# Fitting a minibinder to an Acinetobacter Sel1 repeat protein

A protein surface that mixes greasy side chains with charged and polar ones poses a chemical problem: a binder must cover the former without leaving the latter cut off from both water and hydrogen-bond partners. Our target, a Sel1 repeat family protein from Acinetobacter, presents such a surface.

Target sequence: MVNVFNFLKFFSLSFLFCACTNSTPYENTHEFKLAETGNVDAQYNVAMNFLNGDEGYPKDYDQAKRWLEMASEQGDASAQNALGIIYLRGLGGDKNLSKSEYYYRLAANQNHENAQLQLALILLNNNKVEDLAEAKNWLRKSSLLGNVEAKSKLEGLNDEK

Starting binder: VEAELKALLKRLVAEQHRHLRREASLPPGSPGAEEAKRQARELGRQIHAVNDALLVIMNRRLS

Backbone model:
Amino acid sequence: MVNVFNFLKFFSLSFLFCACTNSTPYENTHEFKLAETGNVDAQYNVAMNFLNGDEGYPKDYDQAKRWLEMASEQGDASAQNALGIIYLRGLGGDKNLSKSEYYYRLAANQNHENAQLQLALILLNNNKVEDLAEAKNWLRKSSLLGNVEAKSKLEGLNDEK
Amino acid sequence: VEAELKALLKRLVAEQHRHLRREASLPPGSPGAEEAKRQARELGRQIHAVNDALLVIMNRRLS
């Protein structure tokens, strides 16, 4: 009895979803078509829609990674930072610290302040003298770009030795 | 801050769509169409920046 009433209410909501076509509506959007033509901002934005499941996109880490790789190959620092996050956390696959560091370094060299922070944190985990000096330099750069976490981390390191 | 950035993202996307529709309604290459195209590209850059900020915020929560 209760399931029948919930079914009718659910069926009404399902009819609304079925009014959306079987096609993939996001593929007909101007943003997706612009991304297909090579526009880097559109490629990044499409990737974020797949990453989050926004704007009618399915949540799809494999698609997000593919679009980010295209934007990264065009030199987009935000896409490189995003790939660093994906490989650090294993989104849609296995964690890969080497690929994470690679992409964070690409973005950090383009003054992406979060990538500079994250690269420094990876280097600090190595516990090597040369990596400590490099990490402090990246934290300094990230702090100068306004990253408060990088500033605090650098200050903490300087207080310890 | 996240909710405000998400609201801003939705507004920027909607405004970009309006400029793209205006471009499509005008003769190709006309001054009005070129201006609409330029505005849509500027909004794409702004959407990109907001998405980057949101990604950083989301990554902190996953830590």

Every structure and outcome here comes from computation, not from measurement.

The binder has 63 residues and initially meets the target mostly through its second helix. Each design applies one or two swaps to the best design so far. Swapped residues always belong to the binder, and the partners they touch to the target.

## Leu62 to tyrosine

Leu62, ending the second helix, touches target Arg89 and makes a backbone hydrogen bond with it. Does tyrosine in place of Leu62 send predicted binding up, down, or leave it flat?

Up, and the swap is kept. Tyr62 loses the hydrogen bond but still lies against Arg89, whose flat, charged group may favor an aromatic neighbor.

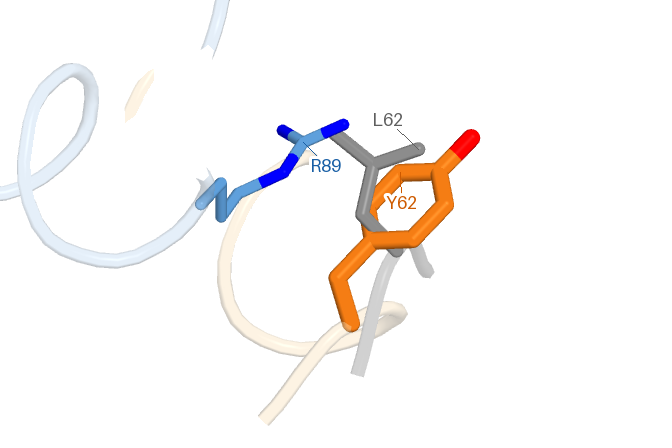
Tyrosine in place of Leu62 beside Arg89, with the old side chain gray, the new one orange and target residues blue. Dashes in these pictures mark polar contacts in a single prediction; the text counts only contacts that most of the models share.

## Asn59 to histidine, Tyr62 to leucine

Asn59 rests on target Ile85, and Tyr62 on Arg89. What are histidine in place of Asn59 and leucine in place of Tyr62 likely to do to binding?

Diminish it greatly, the prediction says, so neither stays. His59 touches Ile85, Arg89 and Gln118 and hydrogen-bonds to Arg89, while Leu62 meets Arg89 and Leu91. These contacts do not explain the drop, though giving up tyrosine probably contributes.

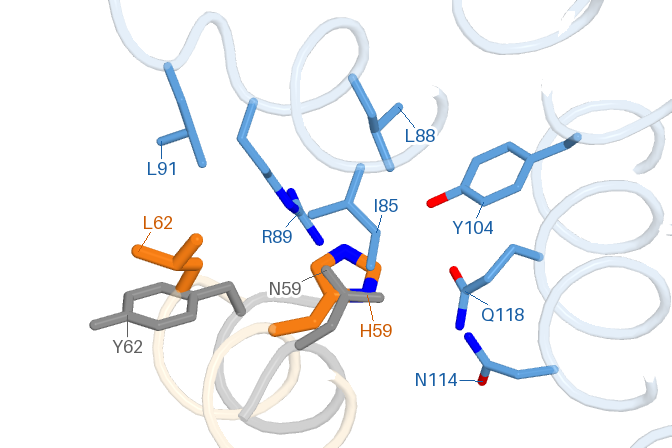
Histidine in place of Asn59 and leucine in place of Tyr62, near target Ile85, Arg89 and Leu91.

## Gln16 to valine, Leu55 to alanine

Gln16, in the first helix, hydrogen-bonds to target Glu31; Leu55, in the second, nestles against Met48, Ala82 and Ile85. Should valine in place of Gln16 and alanine in place of Leu55 go into affinity maturation?

No; they seem to undermine predicted binding severely. The binder shifts, Val16 meets target Leu145, and Ala55 has no lasting partner. Alanine is probably too short for the hydrophobic patch, but either swap could be responsible.

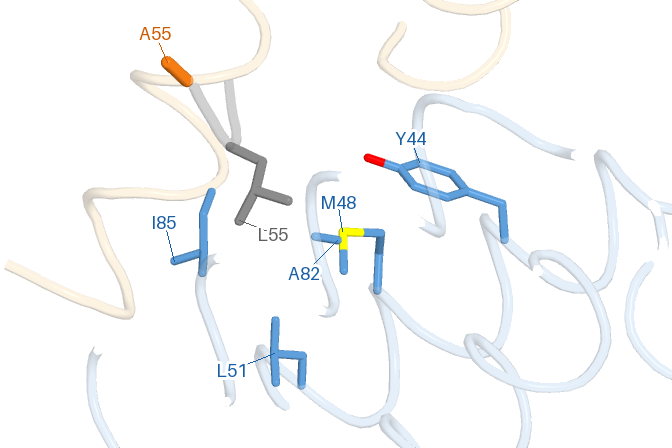
Alanine in place of Leu55, near target Met48, Ala82 and Ile85.

## His48 to arginine, Asn51 to isoleucine

Midway along the second helix, His48 touches target Asp41 and Tyr44 and hydrogen-bonds to Asp76. Asn51 touches Tyr44 and Met48, and both residues hydrogen-bond to Asn45. Up, down, or flat: where does modelled binding go with arginine in place of His48 and isoleucine in place of Asn51?

Far down, with no reliable placement on the target. Disturbed hydrogen bonding is one possible cause.

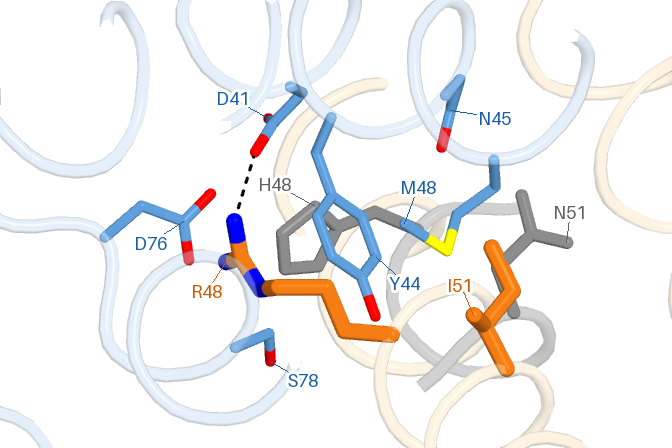
Arginine in place of His48 and isoleucine in place of Asn51, near target Tyr44, Asn45 and Asp76.

## Leu20 to isoleucine, Leu55 to lysine

Leu20, in the first helix, leans on target His30, while Leu55 covers the hydrophobic patch. What should we expect from isoleucine in place of Leu20 and lysine in place of Leu55?

Much weaker predicted binding, and an uncertain pose. Burying lysine's charge among nonpolar side chains is a plausible cost, although the swaps are not separated.

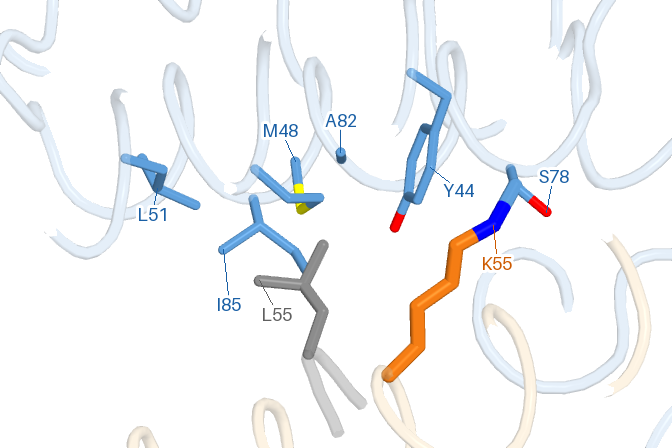
Lysine in place of Leu55, near target Met48, Ala82 and Ile85.

## Arg21 to aspartate

Arg21, in the first helix, has no persistent target partner. Does aspartate in place of Arg21 belong in the next round?

No; computed binding weakens. Asp21 also lacks a partner, so contacts offer no explanation. The reversed charge might suit the target's acidic residues less well at a distance.

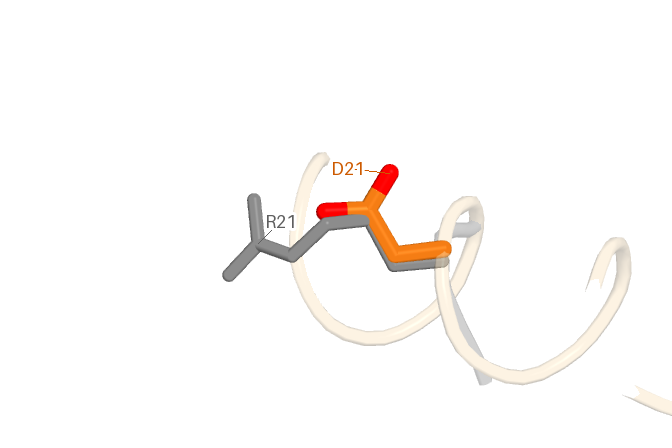
Aspartate in place of Arg21, with no target residue close enough to draw.

## Asp52 to valine

Asp52, in the second helix, sits against target Tyr44 and Ser78 and hydrogen-bonds to Ser78 and His112. With valine in place of Asp52, is predicted binding up, down, or flat?

Sharply down, and no dependable pose emerges. Valine's side chain cannot accept hydrogen bonds, which probably removes a polar anchor.

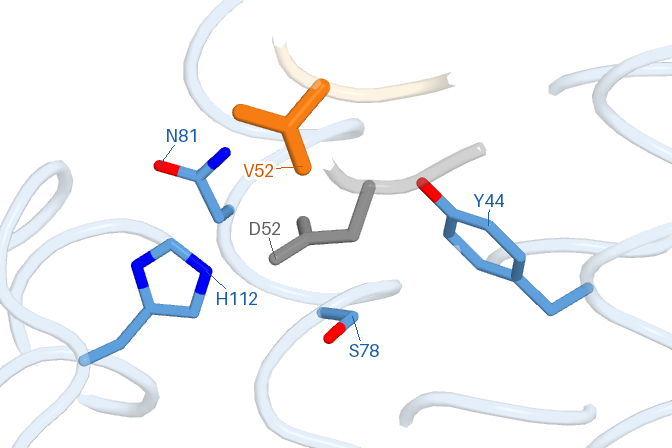
Valine in place of Asp52, near target Tyr44, Ser78 and His112.

## Gly44 to threonine, Val56 to glutamine

On the second helix, Gly44 makes a backbone hydrogen bond with target Asn45, and Val56 touches Asn114. What are threonine in place of Gly44 and glutamine in place of Val56 likely to do?

Likely diminish modelled binding. Thr44 hydrogen-bonds to Asp41 and Gln56 still touches Asn114, but the binder moves, losing contacts with target His30 and Leu34. Adding bulk where glycine had none may force that movement.

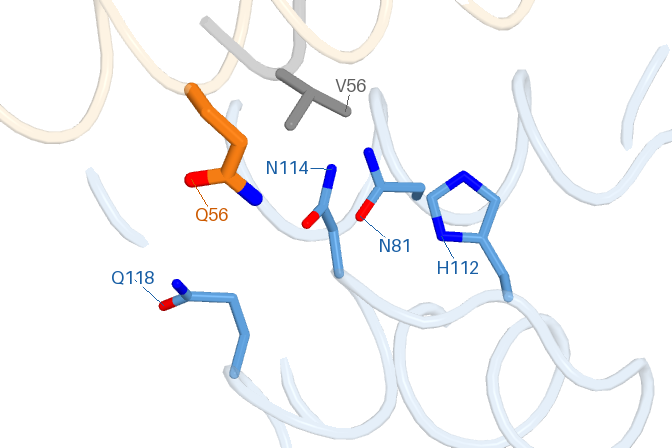
Glutamine in place of Val56, near target His112 and Asn114.

## Asn51 to leucine, Asp52 to serine

Asn51 hydrogen-bonds to target Asn45, and Asp52 to Ser78 and His112. Should leucine in place of Asn51 and serine in place of Asp52 go forward?

No; predicted binding falls steeply and the binder's position is unclear. Serine may be too short to bridge aspartate's partners, though leucine could also contribute.

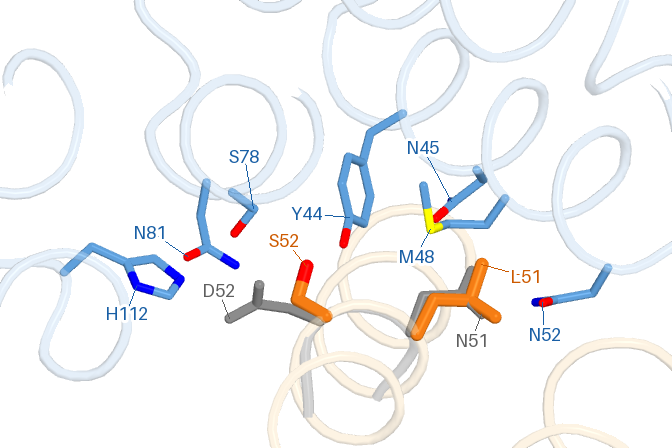
Leucine in place of Asn51 and serine in place of Asp52, laid onto the earlier pose near target Asn45, Ser78 and His112.

## Asn51 to valine, Asn59 to arginine

Asn51 contacts target Tyr44, Asn45 and Met48, while Asn59 meets Ile85. Does computed binding rise, fall, or hold with valine in place of Asn51 and arginine in place of Asn59?

It falls a long way, leaving no trustworthy pose. Valine favors helices poorly and arginine may crowd Ile85; either could matter.

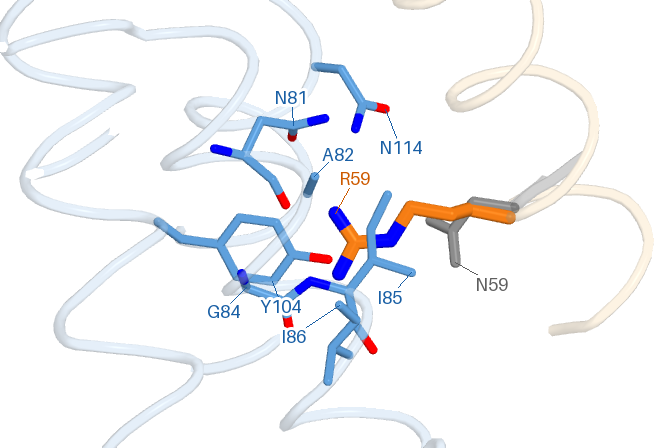
Arginine in place of Asn59, laid onto the earlier pose near target Asn81 and Ile85.

## Asp52 to leucine, Leu55 to methionine

Asp52 bridges target Ser78 and His112, one helical turn from Leu55 on its hydrophobic patch. How are leucine in place of Asp52 and methionine in place of Leu55 likely to affect binding?

They are predicted to weaken it greatly, with no convincing placement. Methionine preserves greasy character, so the lost aspartate is the likelier cause.

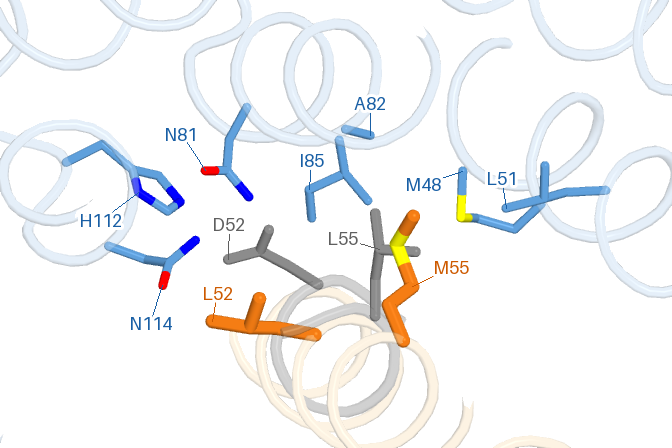
Leucine in place of Asp52 and methionine in place of Leu55, near target Met48, Ile85 and His112.

## Asp52 to tyrosine

Besides its hydrogen bonds, Asp52 touches the aromatic target residue Tyr44. Is tyrosine in place of Asp52 worth carrying forward?

No; expected binding suffers badly and the pose is unresolved. The bulky ring probably cannot put its hydroxyl where the compact carboxylate sits.

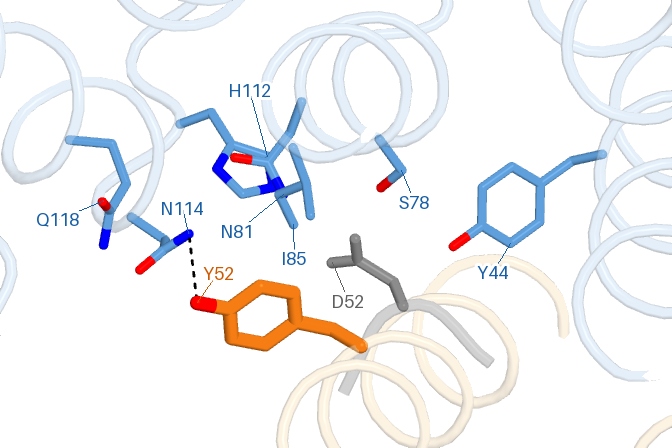
Tyrosine in place of Asp52, near target Tyr44, Ser78 and His112.

## His48 to tyrosine

His48 lies against target Asp41 and Tyr44 and hydrogen-bonds to Asn45 and Asp76. Up, down, or flat: how does tyrosine in place of His48 affect predicted binding?

About flat, so histidine stays. Tyr48 hydrogen-bonds to Asp41 and Asp76 and touches Tyr44 and Ser78, while contacts elsewhere are both gained and lost. Either ring seems able to serve as a donor toward these acids.

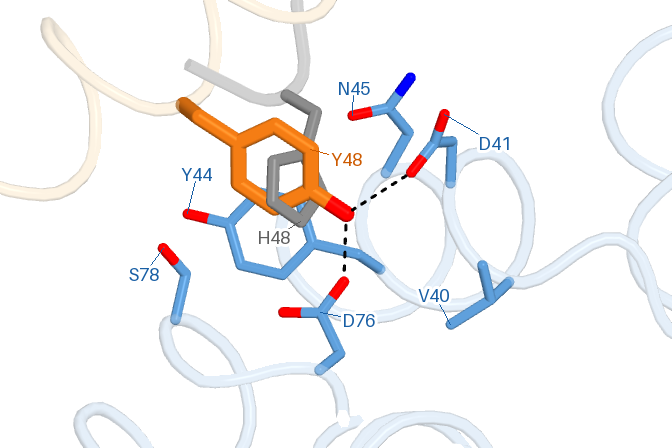
Tyrosine in place of His48, near target Asp41, Tyr44 and Asp76.

## Leu55 to tyrosine

Leu55 fits among target Met48, Ala82 and Ile85. What is tyrosine in place of Leu55 likely to do?

Likely cut modelled binding severely; the binder cannot be placed with confidence. This single swap suggests that the patch has little tolerance for a large ring with a polar tip.

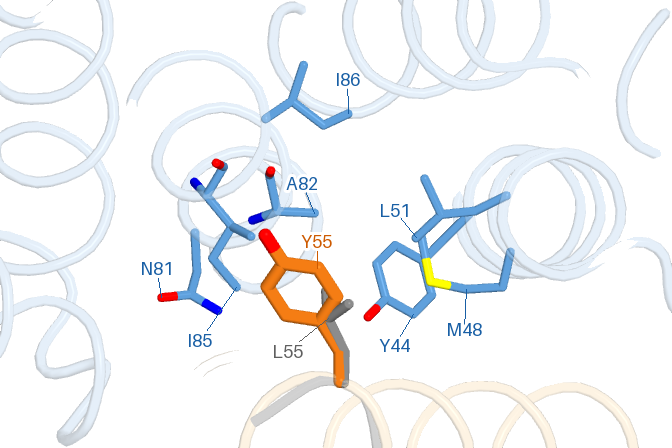
Tyrosine in place of Leu55, laid onto the earlier pose near target Met48, Ala82 and Ile85.

## Asp52 to asparagine, Met58 to leucine

Asp52 bonds to target Ser78 and His112, whereas Met58, farther along the helix, has no regular partner. Should asparagine in place of Asp52 and leucine in place of Met58 enter the next round?

No; they seem to reduce predicted binding, though less than the other designs that replace Asp52. Asn52 keeps both hydrogen bonds and Leu58 stays unengaged. Aspartate's charge may therefore matter, but an indirect effect of leucine remains possible.

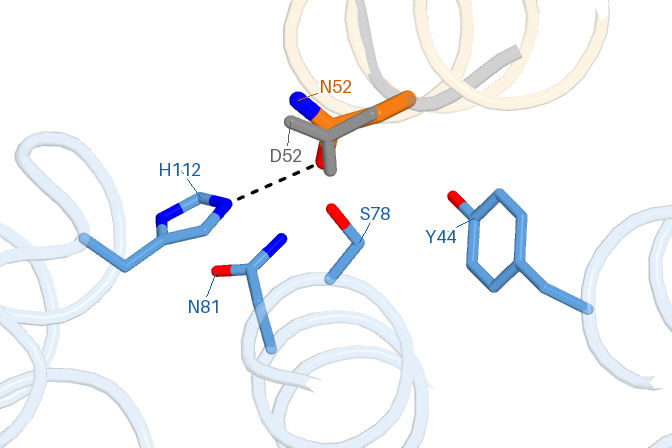
Asparagine in place of Asp52, near target Ser78 and His112.

## Leu20 to tryptophan, Asn51 to tyrosine

Leu20 touches target His30; Asn51 touches Tyr44 and Met48 and hydrogen-bonds to Asn45. With tryptophan in place of Leu20 and tyrosine in place of Asn51, is predicted binding up, down, or flat?

Up, and both join Tyr62 in the best design so far. In a shifted pose, Trp20 spreads over Glu31, Leu34, Asp41 and Ala42. Tyr51 keeps Tyr44 and Met48 but drops the bond to Asn45, which now pairs with binder Gln16, while binder His17 bonds to Glu31. The broad rings plausibly cover more surface, though neither can be credited alone.

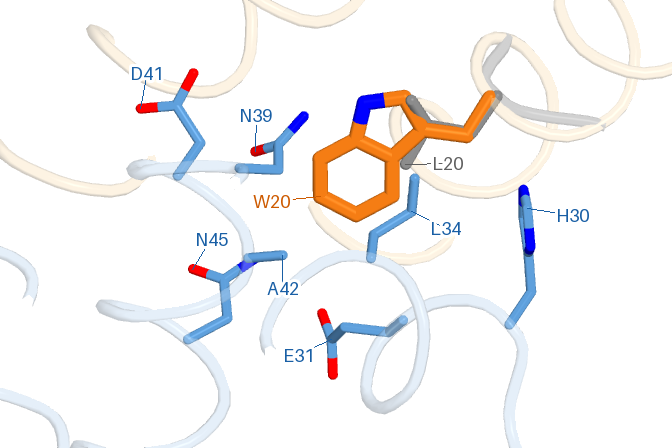
Tryptophan in place of Leu20, with the old binder laid onto the new pose near target Glu31, Leu34, Asp41 and Ala42.

## Trp20 to methionine, Arg21 to asparagine

Trp20 covers the surface around target Leu34, and Arg21 now grazes His30. What are methionine in place of Trp20 and asparagine in place of Arg21 likely to do?

Likely lower computed binding. Met20 keeps Glu31 and Leu34 and adds a backbone hydrogen bond with His30, which Asn21 only brushes. Binder Arg41 loses its salt bridge to target Asp41. The slimmer methionine may support this region less well.

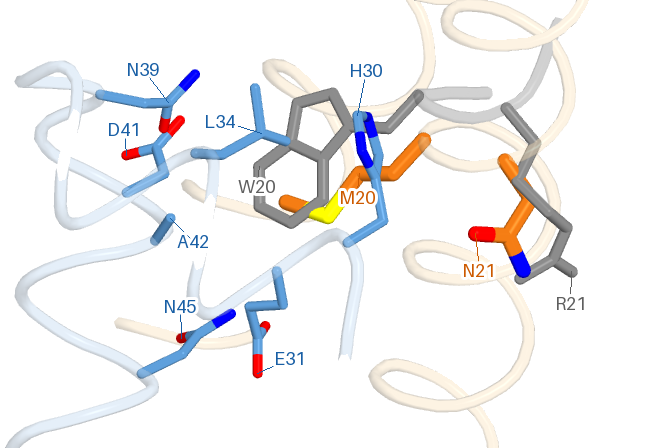
Methionine in place of Trp20 and asparagine in place of Arg21, near target His30, Glu31 and Leu34.

## Val56 to serine, Ser63 to glutamine

Val56 just reaches target Asn114, and the terminal Ser63 skims Arg89. Should serine in place of Val56 and glutamine in place of Ser63 go into affinity maturation?

They are optional; predicted binding seems unaffected, and they are not kept. Ser56 hydrogen-bonds to Asn114, perhaps merely replacing a bond to water, while Gln63 remains marginal.

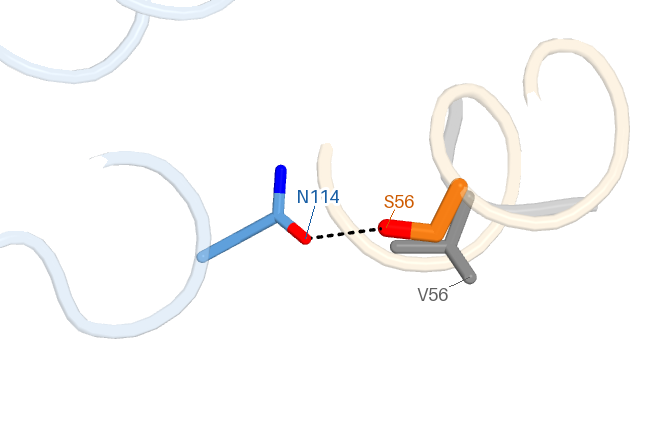
Serine in place of Val56, beside target Asn114.

## Trp20 to lysine

Trp20 touches two target acids, Glu31 and Asp41, along with Leu34 and Ala42. Up, down, or flat: how does lysine in place of Trp20 affect modelled binding?

Far down. Lys20 retains only Leu34, and binder Arg41 again loses its salt bridge. Broad packing appears to matter more here than a complementary charge.

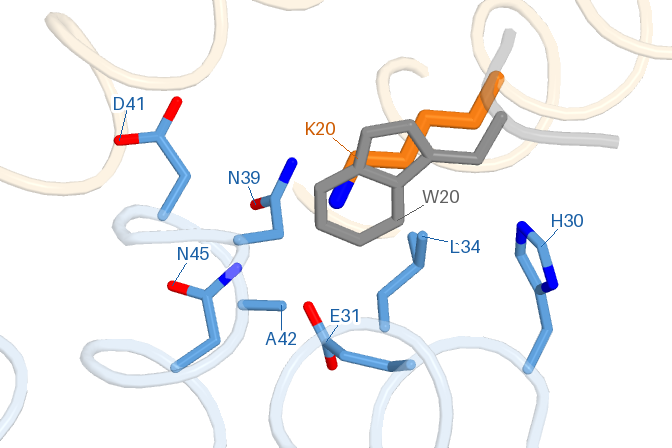
Lysine in place of Trp20, near target Glu31, Leu34 and Asp41.

## What this target wants from a binder

The best design overall has tryptophan in place of Leu20, tyrosine in place of Asn51 and tyrosine in place of Leu62. It is predicted to bind far better than the start, through a confidently modelled interface.

Final binder: VEAELKALLKRLVAEQHRHWRREASLPPGSPGAEEAKRQARELGRQIHAVYDALLVIMNRRYS

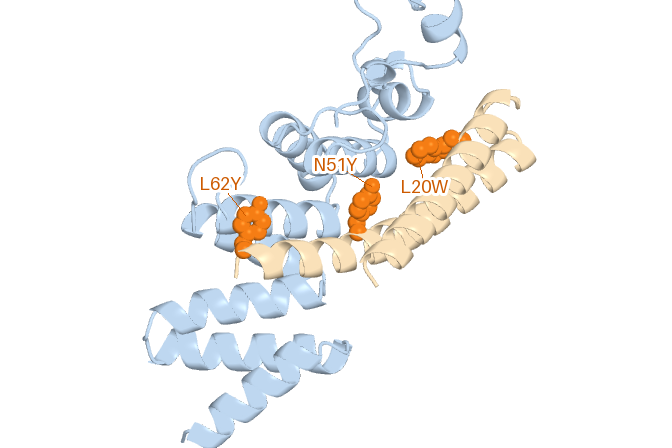
The final complex, with the target pale blue, the binder pale orange and side chains that differ from the start as orange spheres.

The predictions favor two anchors on the binder's second helix: aspartate at 52, bridging target Ser78 and His112, and leucine at 55, fitting Met48, Ala82 and Ile85. Around them, they favor binder rings: tryptophan at 20 over target Leu34 and Ala42, histidine or tyrosine at 48 facing Asp76, and tyrosine at 62 against Arg89. Binder Tyr51 on target Tyr44 and Met48, and binder Asn59 beside Ile85 and Arg89, also fit, though neither position is tested alone.

They disfavor greasy or bulky side chains at binder position 52, tyrosine at 55, lysine at 20 and aspartate at 21. Paired swaps also caution against shrinking or charging position 55. An extra hydrogen bond is not, by itself, a reason to expect tighter binding.